The target is an AcrR-family DNA-binding transcriptional regulator from Streptosporangiales.

Target sequence: MSGPAAGPGRPRDAEVDRKALRAAVELYAELGWAKFTLDAVARRAGIGKAALYRRWPTRERLVADALEQALAPPDGTIDTGTLREDLRALAHAMMAYYLGPYGLAGLRLHVEARACPEQFAELAAGLRRSRVLEARAIIRRAIERGELGERASPTLILDTLVGGLLNHVLATPEELRPEMTARSHQYVEDVTAFVLTAAVALYPPARRTAG

Starting nanobody, numbered sequentially along the chain: QVQLVESGGGPVEAGGSLRLSCAASGRTSDILMMAWFRQAPGKEREFLSVLFWATGYASIADSVKGRFTMSRDPAKITVYLQMNGLKPEDTAVYYCAAGRRGLSLGFGSGRVYQDWGQGTQVTVSS

Folding the sequences together gives this model.
């Protein structure tokens, strides 16, 4: 290898970043904004305070970087060809998110964007925009394919589906969470079927001649 | 970081079957979903399937629905792609991918996956 060698600290800088950002997301999820501090992140990550403060002078900068890295949505779409399969895929993706390591951090971000808007509103809006547009496209395509009537409300259908999954995760007592997680596949299937049935009943496709 | 190793590719006659495996190691507790993609020579990478780790549910792309299925072994942290009724058009390098970010709804896009295997070649002869 003839290029310049990596200088001292270069591999350590990347490792410091990974440790700090992971610790920040975990601590934000556990403690919330009010109790989130740079010192707590340094302890959790096993990083010197000076190294942490040099890279992130404020807790706002650190948590913003951590949440963006952990939660940033990439481009893409759910498009399986039918409403039923699109809703199933969406529901399972959202449940995996809520049960995953960063679900609580995302939920806290939503709450704290309302409570502390100057710190969080722009970050939350940016992270949410891509997901909202993609999810609403599911309903638009279903209308275009004639699976739902033109008055179908993407908001009502999606809020009901996603909100039901969220409430299930939040309302399950801690001692029952392993069992809830183990049965989550069937619960997601049931909620999806419930919402789909209601959506078709409430927003039936325009009538057509039989046959 | 999650390391992904695919296996099970190779030559197969049209109409035949193959089962691909992808074993994950490293920080596997961070995995939210795992996916299969393929890329034929001169073509763009194509999404085939995704499995959501927490629930075990798999979604299969329409182009291969009915022929391909995806499953997992949670104890081995491994996903499988069962491919039946193979056609010469299925000839491609098959890639396993893992998504670790929690709010990605665009799981059909390669951009949502942070970890990729090196790929395994599937060659279907007529």
């Amino acid at each position: 290898m003839s290029g310049p060698a990596a200088g001292p600290g270069r591999p350590r800088d990347a490792e410091v970043d990974r440790k700090a950002l992971r610790a920040a997301v975990e601590l934000y999820a556990e403690l919330g904004w009010a109790k989130f501090t740079l010192d707590a992140v340094a302890r959790r990550a096993g990083i010197g305070k000076a190294a942490l403060y040099r890279r992130w002078p404020t807790r706002e900068r650190l948590v913003a970087d951590a949440l963006e890295q952990a939660l940033a949505p990439p481009d893409g779409t759910i498009d399986t060809g039918t409403l039923r399969e699109d809703l199933r895929a969406l529901a399972h993706a959202m449940m995996a998110y809520y049960l995953g390591p960063y679900g609580l951090a995302g939920l806290r971000l939503h709450v704290e964007a309302r409570a502390c808007p100057e710190q969080f509103a722009e970050l939350a809006a940016g992270l949410r925009r891509s997901r909202v547009l993609e999810a609403r496209a599911i309903i638009r395509r279903a209308i275009e394919r004639g699976e739902l009537g033109e008055r179908a409300s993407p908001t009502l259908i999606l809020d009901t589906l996603v909100g039901g999954l969220l409430n299930h995760v939040l309302a399950t007592p801690e001692e029952l969470r392993p069992e809830m997680t183990a049965r989550s596949h069937q619960y997601v299937e049931d909620v999806t079927a419930f919402v789909l049935t209601a959506a078709v009943a409430l927003y039936p496709p325009a009538r057509r001649t039989a046959g | 970081q999650v390391q992904l190793v695919e296996s099970g590719g190779g030559p197969v006659e049209a109409g035949g079957s193959l089962r691909l495996s992808c074993a994950a190691s490293g920080r596997t507790s961070d995995i939210l979903m795992m996916a299969w993609f393929r890329q034929a020579p001169g073509k763009e990478r194509e999404f085939l399937s995704v499995l959501f780790w927490a629930t075990g549910y798999a979604s299969i792309a329409d182009s291969v629905k009915g022929r391909f299925t995806m499953s997992r072994d949670p104890a081995k942290i491994t996903v499988y792609l069962q491919m039946n009724g193979l056609k010469p058009e299925d000839t491609a390098v098959y890639y396993c991918a893992a998504g670790r970010r929690g709010l990605s709804l665009g799981f059909g896009s390669g951009r949502v996956y942070q970890d990729w295997g090196q790929g395994t070649q599937v060659t279907v002869s007529s």

The structures and binding changes here come from a model's prediction of each variant's interface, not from measurements.

Q: What does Q114N, in the binder's CDR3 loop, do to the starting design?

A: It ranks worse, so the starting design remains the parent. Gln114 has no consistent contact with the target, yet with the shorter asparagine the model cannot confidently place the binder. The contacts do not explain this loss.

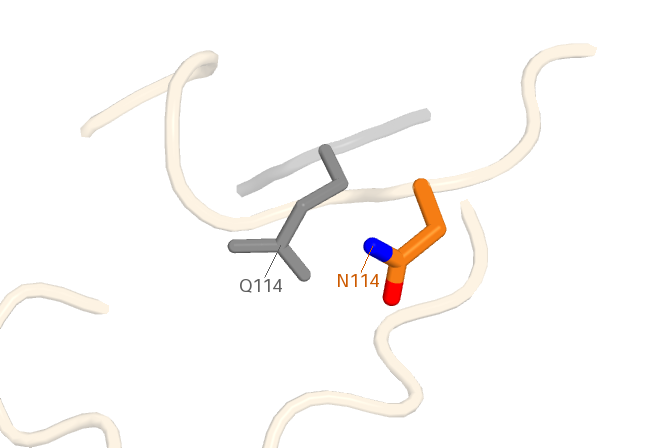
Q114N, with the old side chain gray and the new one orange; target residues, blue in close-ups, are too distant to appear here. Dashes in these pictures mark polar contacts in a single prediction; some don't hold up in repeat predictions, and the text doesn't count them.

Q: How does a candidate with Y57T in CDR2 and L105Q in CDR3 fare?

A: The pair brings a predicted loss and is dropped. In the parent, Tyr57 lies against the target's Arg88 and His92, while Leu105 nestles among the target's Ile78, Leu90 and Arg131. The candidate has no reliable pose. Shrinking an aromatic ring and putting a polar amide beside hydrophobic residues could each cost packing, but their effects cannot be separated.

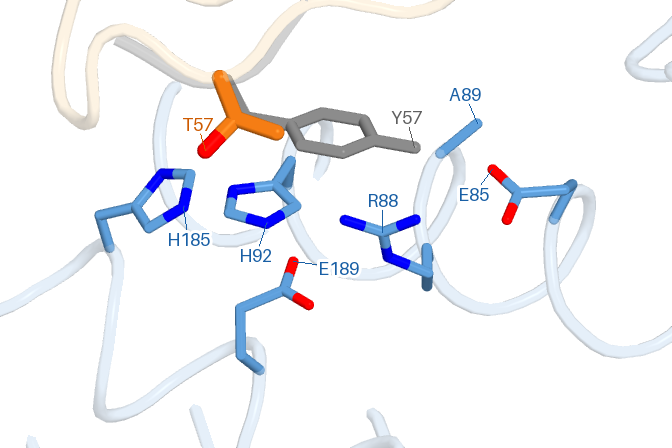
Y57T, overlaid on the parent's pose, with target residues including Arg88, His92 and His185.

Q: What happens with S104L in CDR3?

A: This candidate ranks worse than the parent. The binder's Ser104 only grazes the target's Pro74, and with leucine the binding arrangement becomes uncertain. A bulkier side chain may be hard to accommodate at this point in the loop.

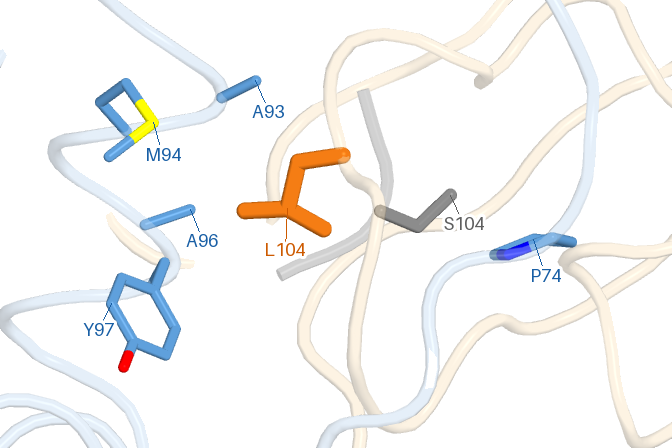
S104L, overlaid on the parent's pose, near the target's Pro74, Ala93, Met94, Ala96 and Tyr97.

Q: And F107L, a little further along the same loop?

A: The predicted loss is large, and Phe107 stays. Its ring rests on the target's Ile78 and Ala89, whereas the leucine variant cannot be placed with confidence. Both side chains are hydrophobic, which suggests that the ring's size or flat shape matters too.

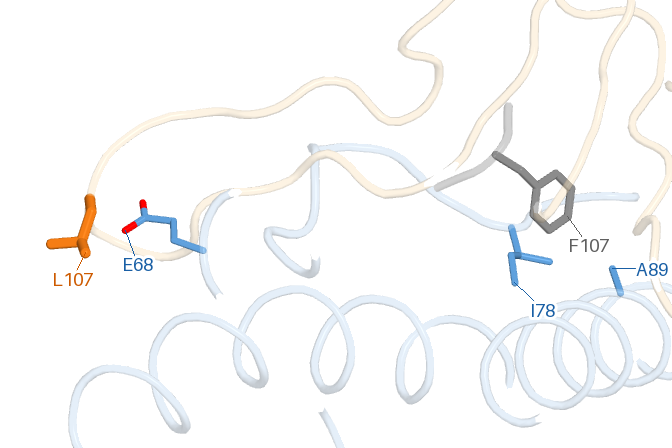
F107L, overlaid on the parent's pose, with the target's Glu68, Ile78 and Ala89.

Q: What comes of combining D30A in CDR1 with A54F in CDR2?

A: The combination ranks worse and is set aside. The parent's Asp30 forms a salt bridge with the target's Arg22, and its Ala54 fits against the target's Ala96 and Leu99. Alanine at position 30 cannot supply the charge, and phenylalanine at 54 may crowd a spot suited to a methyl group. No dependable pose emerges, and either mutation could be responsible.

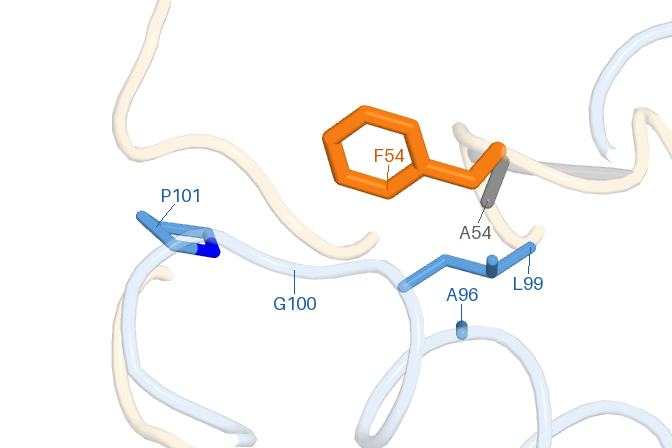
A54F beside the target's Ala96, Leu99, Gly100 and Pro101.

Q: How does L32N, in CDR1, compare with the parent?

A: It gives a predicted gain and becomes the new parent. Leu32 sat against the target's Gly100 and Pro101, while Asn32 just brushes the target's Ala96. Elsewhere, the binder's Tyr57 picks up the target's Ala89, and the binder's Leu105 loses touch with the target's Arg131. A smaller, polar residue may let the loops settle differently, although the contacts offer no clear reason for the gain.

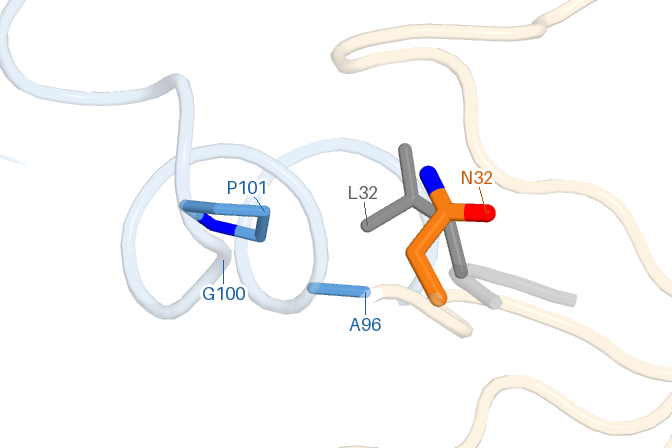
L32N with the target's Ala96, Gly100 and Pro101.

Q: With Asn32 in place, what does V112W in CDR3 do?

A: It ranks far worse, so the parent is unchanged. The binder's Val112 leans on the target's Pro74, a compact hydrophobic pairing. With tryptophan the model finds no convincing pose, perhaps because the double ring needs more room than the site offers.

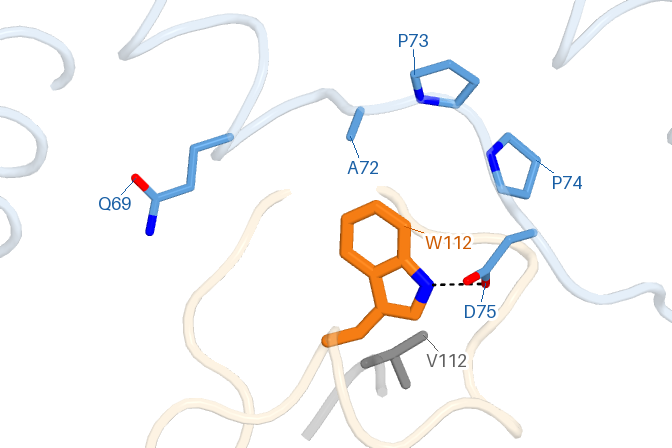
V112W near the target's Gln69, Ala72, Pro73, Pro74 and Asp75.

Q: What is the effect of R101G in CDR3?

A: The ranking is essentially unchanged, and the mutation is not carried forward. Arg101 hydrogen bonds to the target's backbone at Gln69 and Ala72, whereas Gly101 makes only glancing contact with the target's Ala70 and Tyr102. Those hydrogen bonds appear dispensable, possibly because they do little more than repay the cost of holding a long, flexible side chain still.

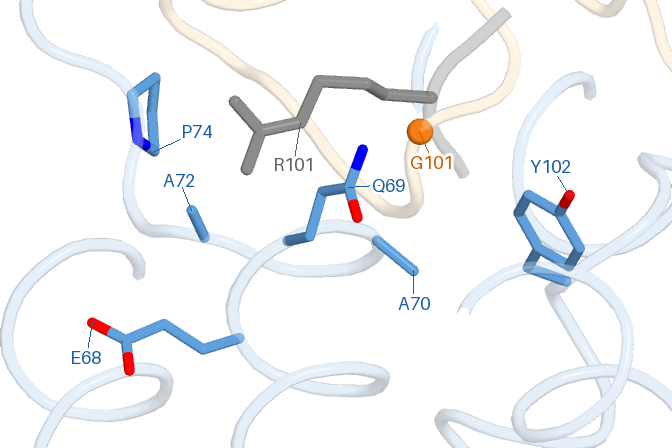
R101G with target residues including Gln69, Ala70, Ala72 and Tyr102.

Q: Back at binder position 112, how does V112I do?

A: It produces a large predicted loss, and valine is retained. Isoleucine adds just one carbon to the side chain that meets the target's Pro74, yet the pose is no longer trustworthy. Together with the tryptophan result, this suggests a tight size limit, set either by the target or by the loop's own shape.

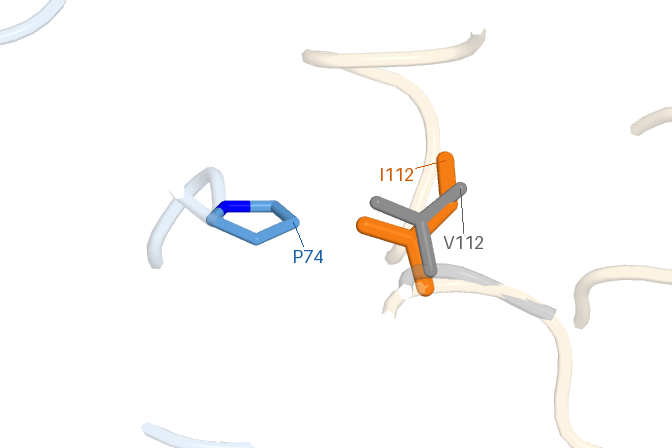
V112I, overlaid on the parent's pose, beside the target's Pro74.

Q: What about A54V in CDR2 together with G102L in CDR3?

A: This candidate ranks far worse and is discarded. The parent's Ala54 touches the target's Ala96 and Leu99, and its backbone hydrogen bonds to the target's Ser184. The binder's Gly102 makes a backbone-to-backbone hydrogen bond with the target's Ala70. Both positions bring the main chain close to the target, so added bulk at either might explain why the model loses confidence in the complex.

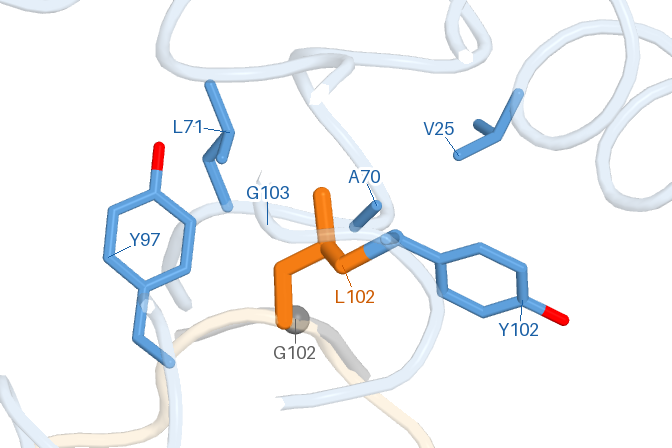
G102L among target residues including Ala70, Leu71, Tyr97 and Tyr102.

Q: Where does R111Y, in CDR3, rank?

A: Far below the parent, which keeps its arginine. Arg111 forms a salt bridge with the target's Asp75, something neutral tyrosine cannot do, and the candidate has no well-defined pose. The missing charge is a plausible cause, but so is a poor fit for the rigid ring.

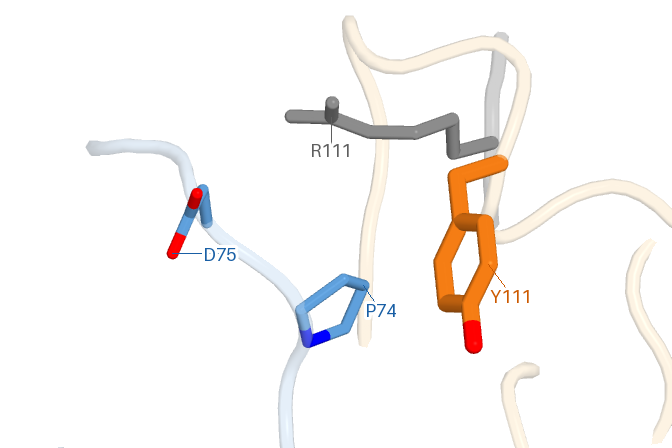
R111Y, overlaid on the parent's pose, with the target's Pro74 and Asp75.

Q: What do D30E in CDR1 and G99Y in CDR3 do together?

A: They bring a large predicted gain, and both join Asn32 in the parent. Glu30 preserves the salt bridge to the target's Arg22 and, being longer than aspartate, also lies against that residue. The binder's Gly99 had no lasting contact, while Tyr99 lightly touches the target's Pro73. Better reach toward Arg22 or a less flexible CDR3 could account for the gain, but neither mutation is tested alone.

Some contacts also disappear: binder Arg27 stops packing against target Arg22, binder Tyr57 leaves target Ala89, and binder Arg111 loses its salt bridge to target Asp75. That bridge is evidently not required for a good ranking, so it may not be the whole story behind R111Y.

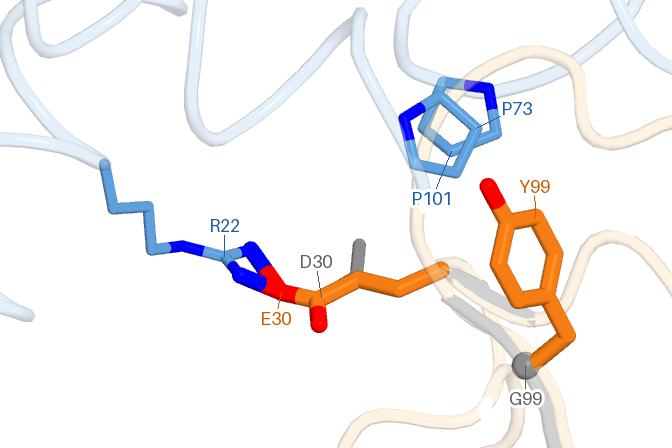
D30E and G99Y with the target's Arg22, Pro73 and Pro101.

Q: How does G108R in CDR3 affect this parent?

A: It ranks better and is carried forward. Gly108 had no stable contact, and Arg108 only skims the target's Thr80, while the neighbouring binder residue Phe107 gives up its contact with the target's Ala89. So light a touch explains little. Replacing glycine may steady the loop, or a positive charge may suit a target surface with acidic residues in the vicinity.

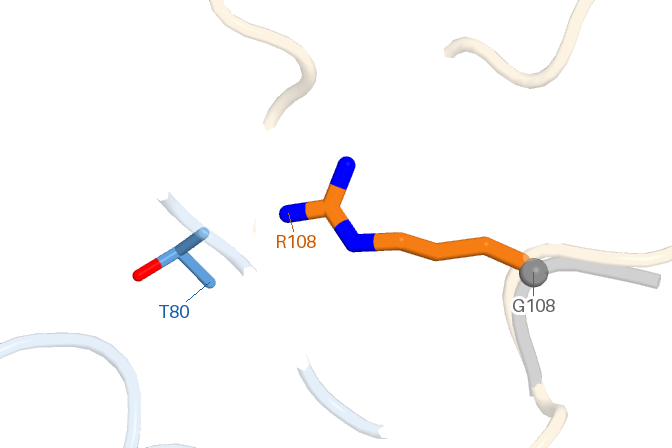
G108R beside the target's Thr80.

Q: What does Y57V do in CDR2?

A: The result is a large predicted loss, so tyrosine stays. In this parent, Tyr57 spreads across the target's Arg88, His92 and His185, whose flat side-chain groups make good partners for an aromatic ring. Short, branched valine probably cannot cover the same surface, and the binder's placement becomes unreliable.

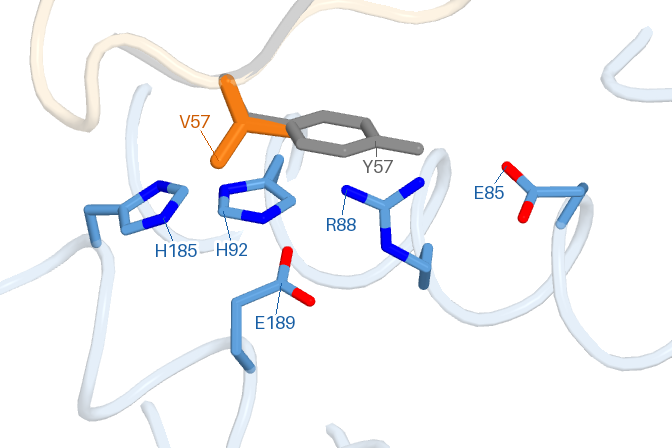
Y57V with the target's Glu85, Arg88, His92, His185 and Glu189.

Q: And Y57F, paired with S104G in CDR3?

A: The pair ranks far worse and is not kept. Phe57 still meets the target's Arg88 and His92 but no longer its His185. At binder position 104, a faint contact with the target's Ala93 gives way to an equally faint one with its Pro74. The binder's Leu105 also loses the target's Leu90, and the binder's Arg100 comes near the target's Arg22, where like charges may repel. The missing tyrosine hydroxyl, a loop loosened by glycine, or both could be at fault.

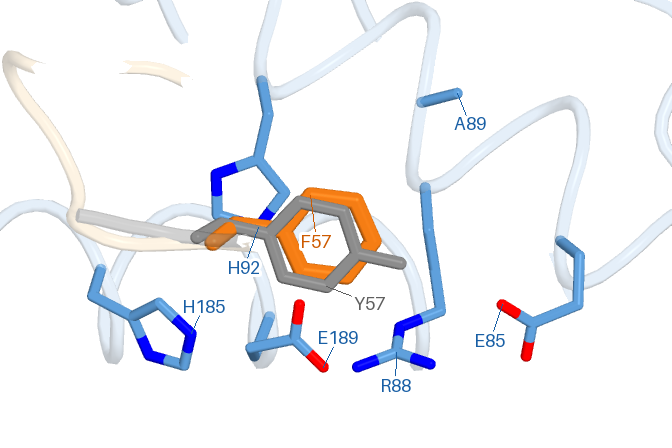
Y57F with target residues including Arg88, His92, His185 and Glu189.

Q: How does Y57R fare on its own?

A: It too ranks far worse, leaving the parent as it is. Tyrosine's contacts with the target's Arg88, His92 and His185 give way to an uncertain pose. Arginine has length, but it lacks the ring and would put a positive charge near Arg88. Every candidate that replaces Tyr57 loses ground, consistent with a site that prefers tyrosine's particular shape and chemistry.

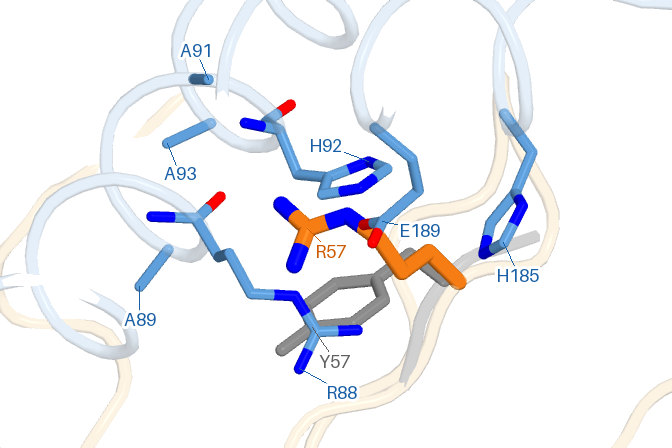
Y57R, overlaid on the parent's pose, with target residues including Arg88, His92 and His185.

Q: What happens when Y99L and G102L are combined in CDR3?

A: A large predicted loss follows, and neither is adopted. Tyr99 has no persistent target contact in this parent, while Gly102 still hydrogen bonds to the backbone of the target's Ala70. The model cannot settle on a pose for the candidate. Both candidates containing G102L rank far worse, which points to a need for glycine there, though each carries a second mutation that could contribute.

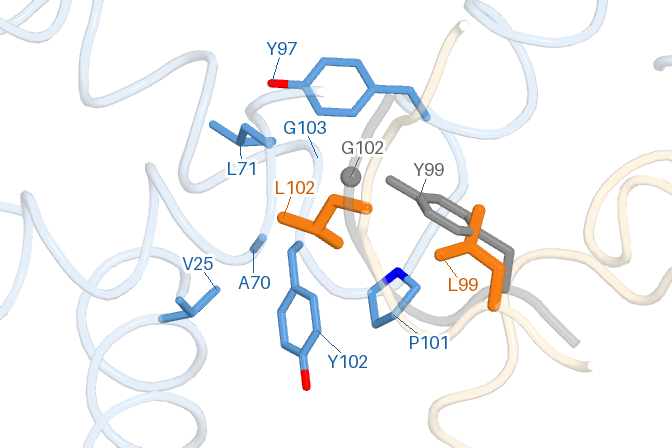
G102L and Y99L with target residues including Ala70, Leu71, Tyr97 and Pro101.

The best design carries D30E, L32N, G99Y and G108R. It ranks far better than the starting nanobody, and its interface is predicted with moderate confidence.

Final sequence: QVQLVESGGGPVEAGGSLRLSCAASGRTSEINMMAWFRQAPGKEREFLSVLFWATGYASIADSVKGRFTMSRDPAKITVYLQMNGLKPEDTAVYYCAAYRRGLSLGFRSGRVYQDWGQGTQVTVSS

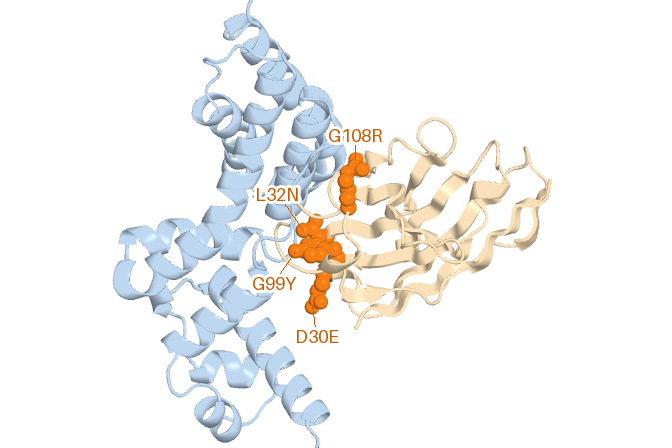
The final complex, with the target pale blue, the binder pale orange and the side chains changed by D30E, L32N, G99Y and G108R as orange spheres.

For this target, the predictions favor an interface carried mainly by CDR2 and CDR3. In CDR2, aromatic Phe52 covers the target's His92, Ala93 and Ala96, small Ala54 fits beside its Ala96 and Leu99, and Thr55 hydrogen bonds to its His92. Binder position 57 does best as tyrosine, spanning the target's Arg88, His92 and His185. In CDR3, Gly102 pairs with the target's backbone at Ala70, and hydrophobic side chains do the packing: Leu103 against the target's Ala93, Met94, Tyr97 and Arg131, Leu105 against its Ile78 and Leu90, and the Phe107 ring against its Ile78. Phe52, Thr55 and Leu103 are never mutated, so their roles rest on modelled contacts alone.

Around that core, the predictions favor an acidic residue at binder position 30 facing the target's Arg22, with glutamate there and tyrosine at 99 supported as a pair. They also prefer asparagine to leucine at 32 and arginine to glycine at 108. They argue against replacing the binder's Tyr57, shrinking Phe107, enlarging Val112, shortening Gln114, or placing leucine at 104 or tyrosine at 111. Extra bulk at binder positions 54 and 102 also looks best avoided, though that evidence comes only from paired mutations.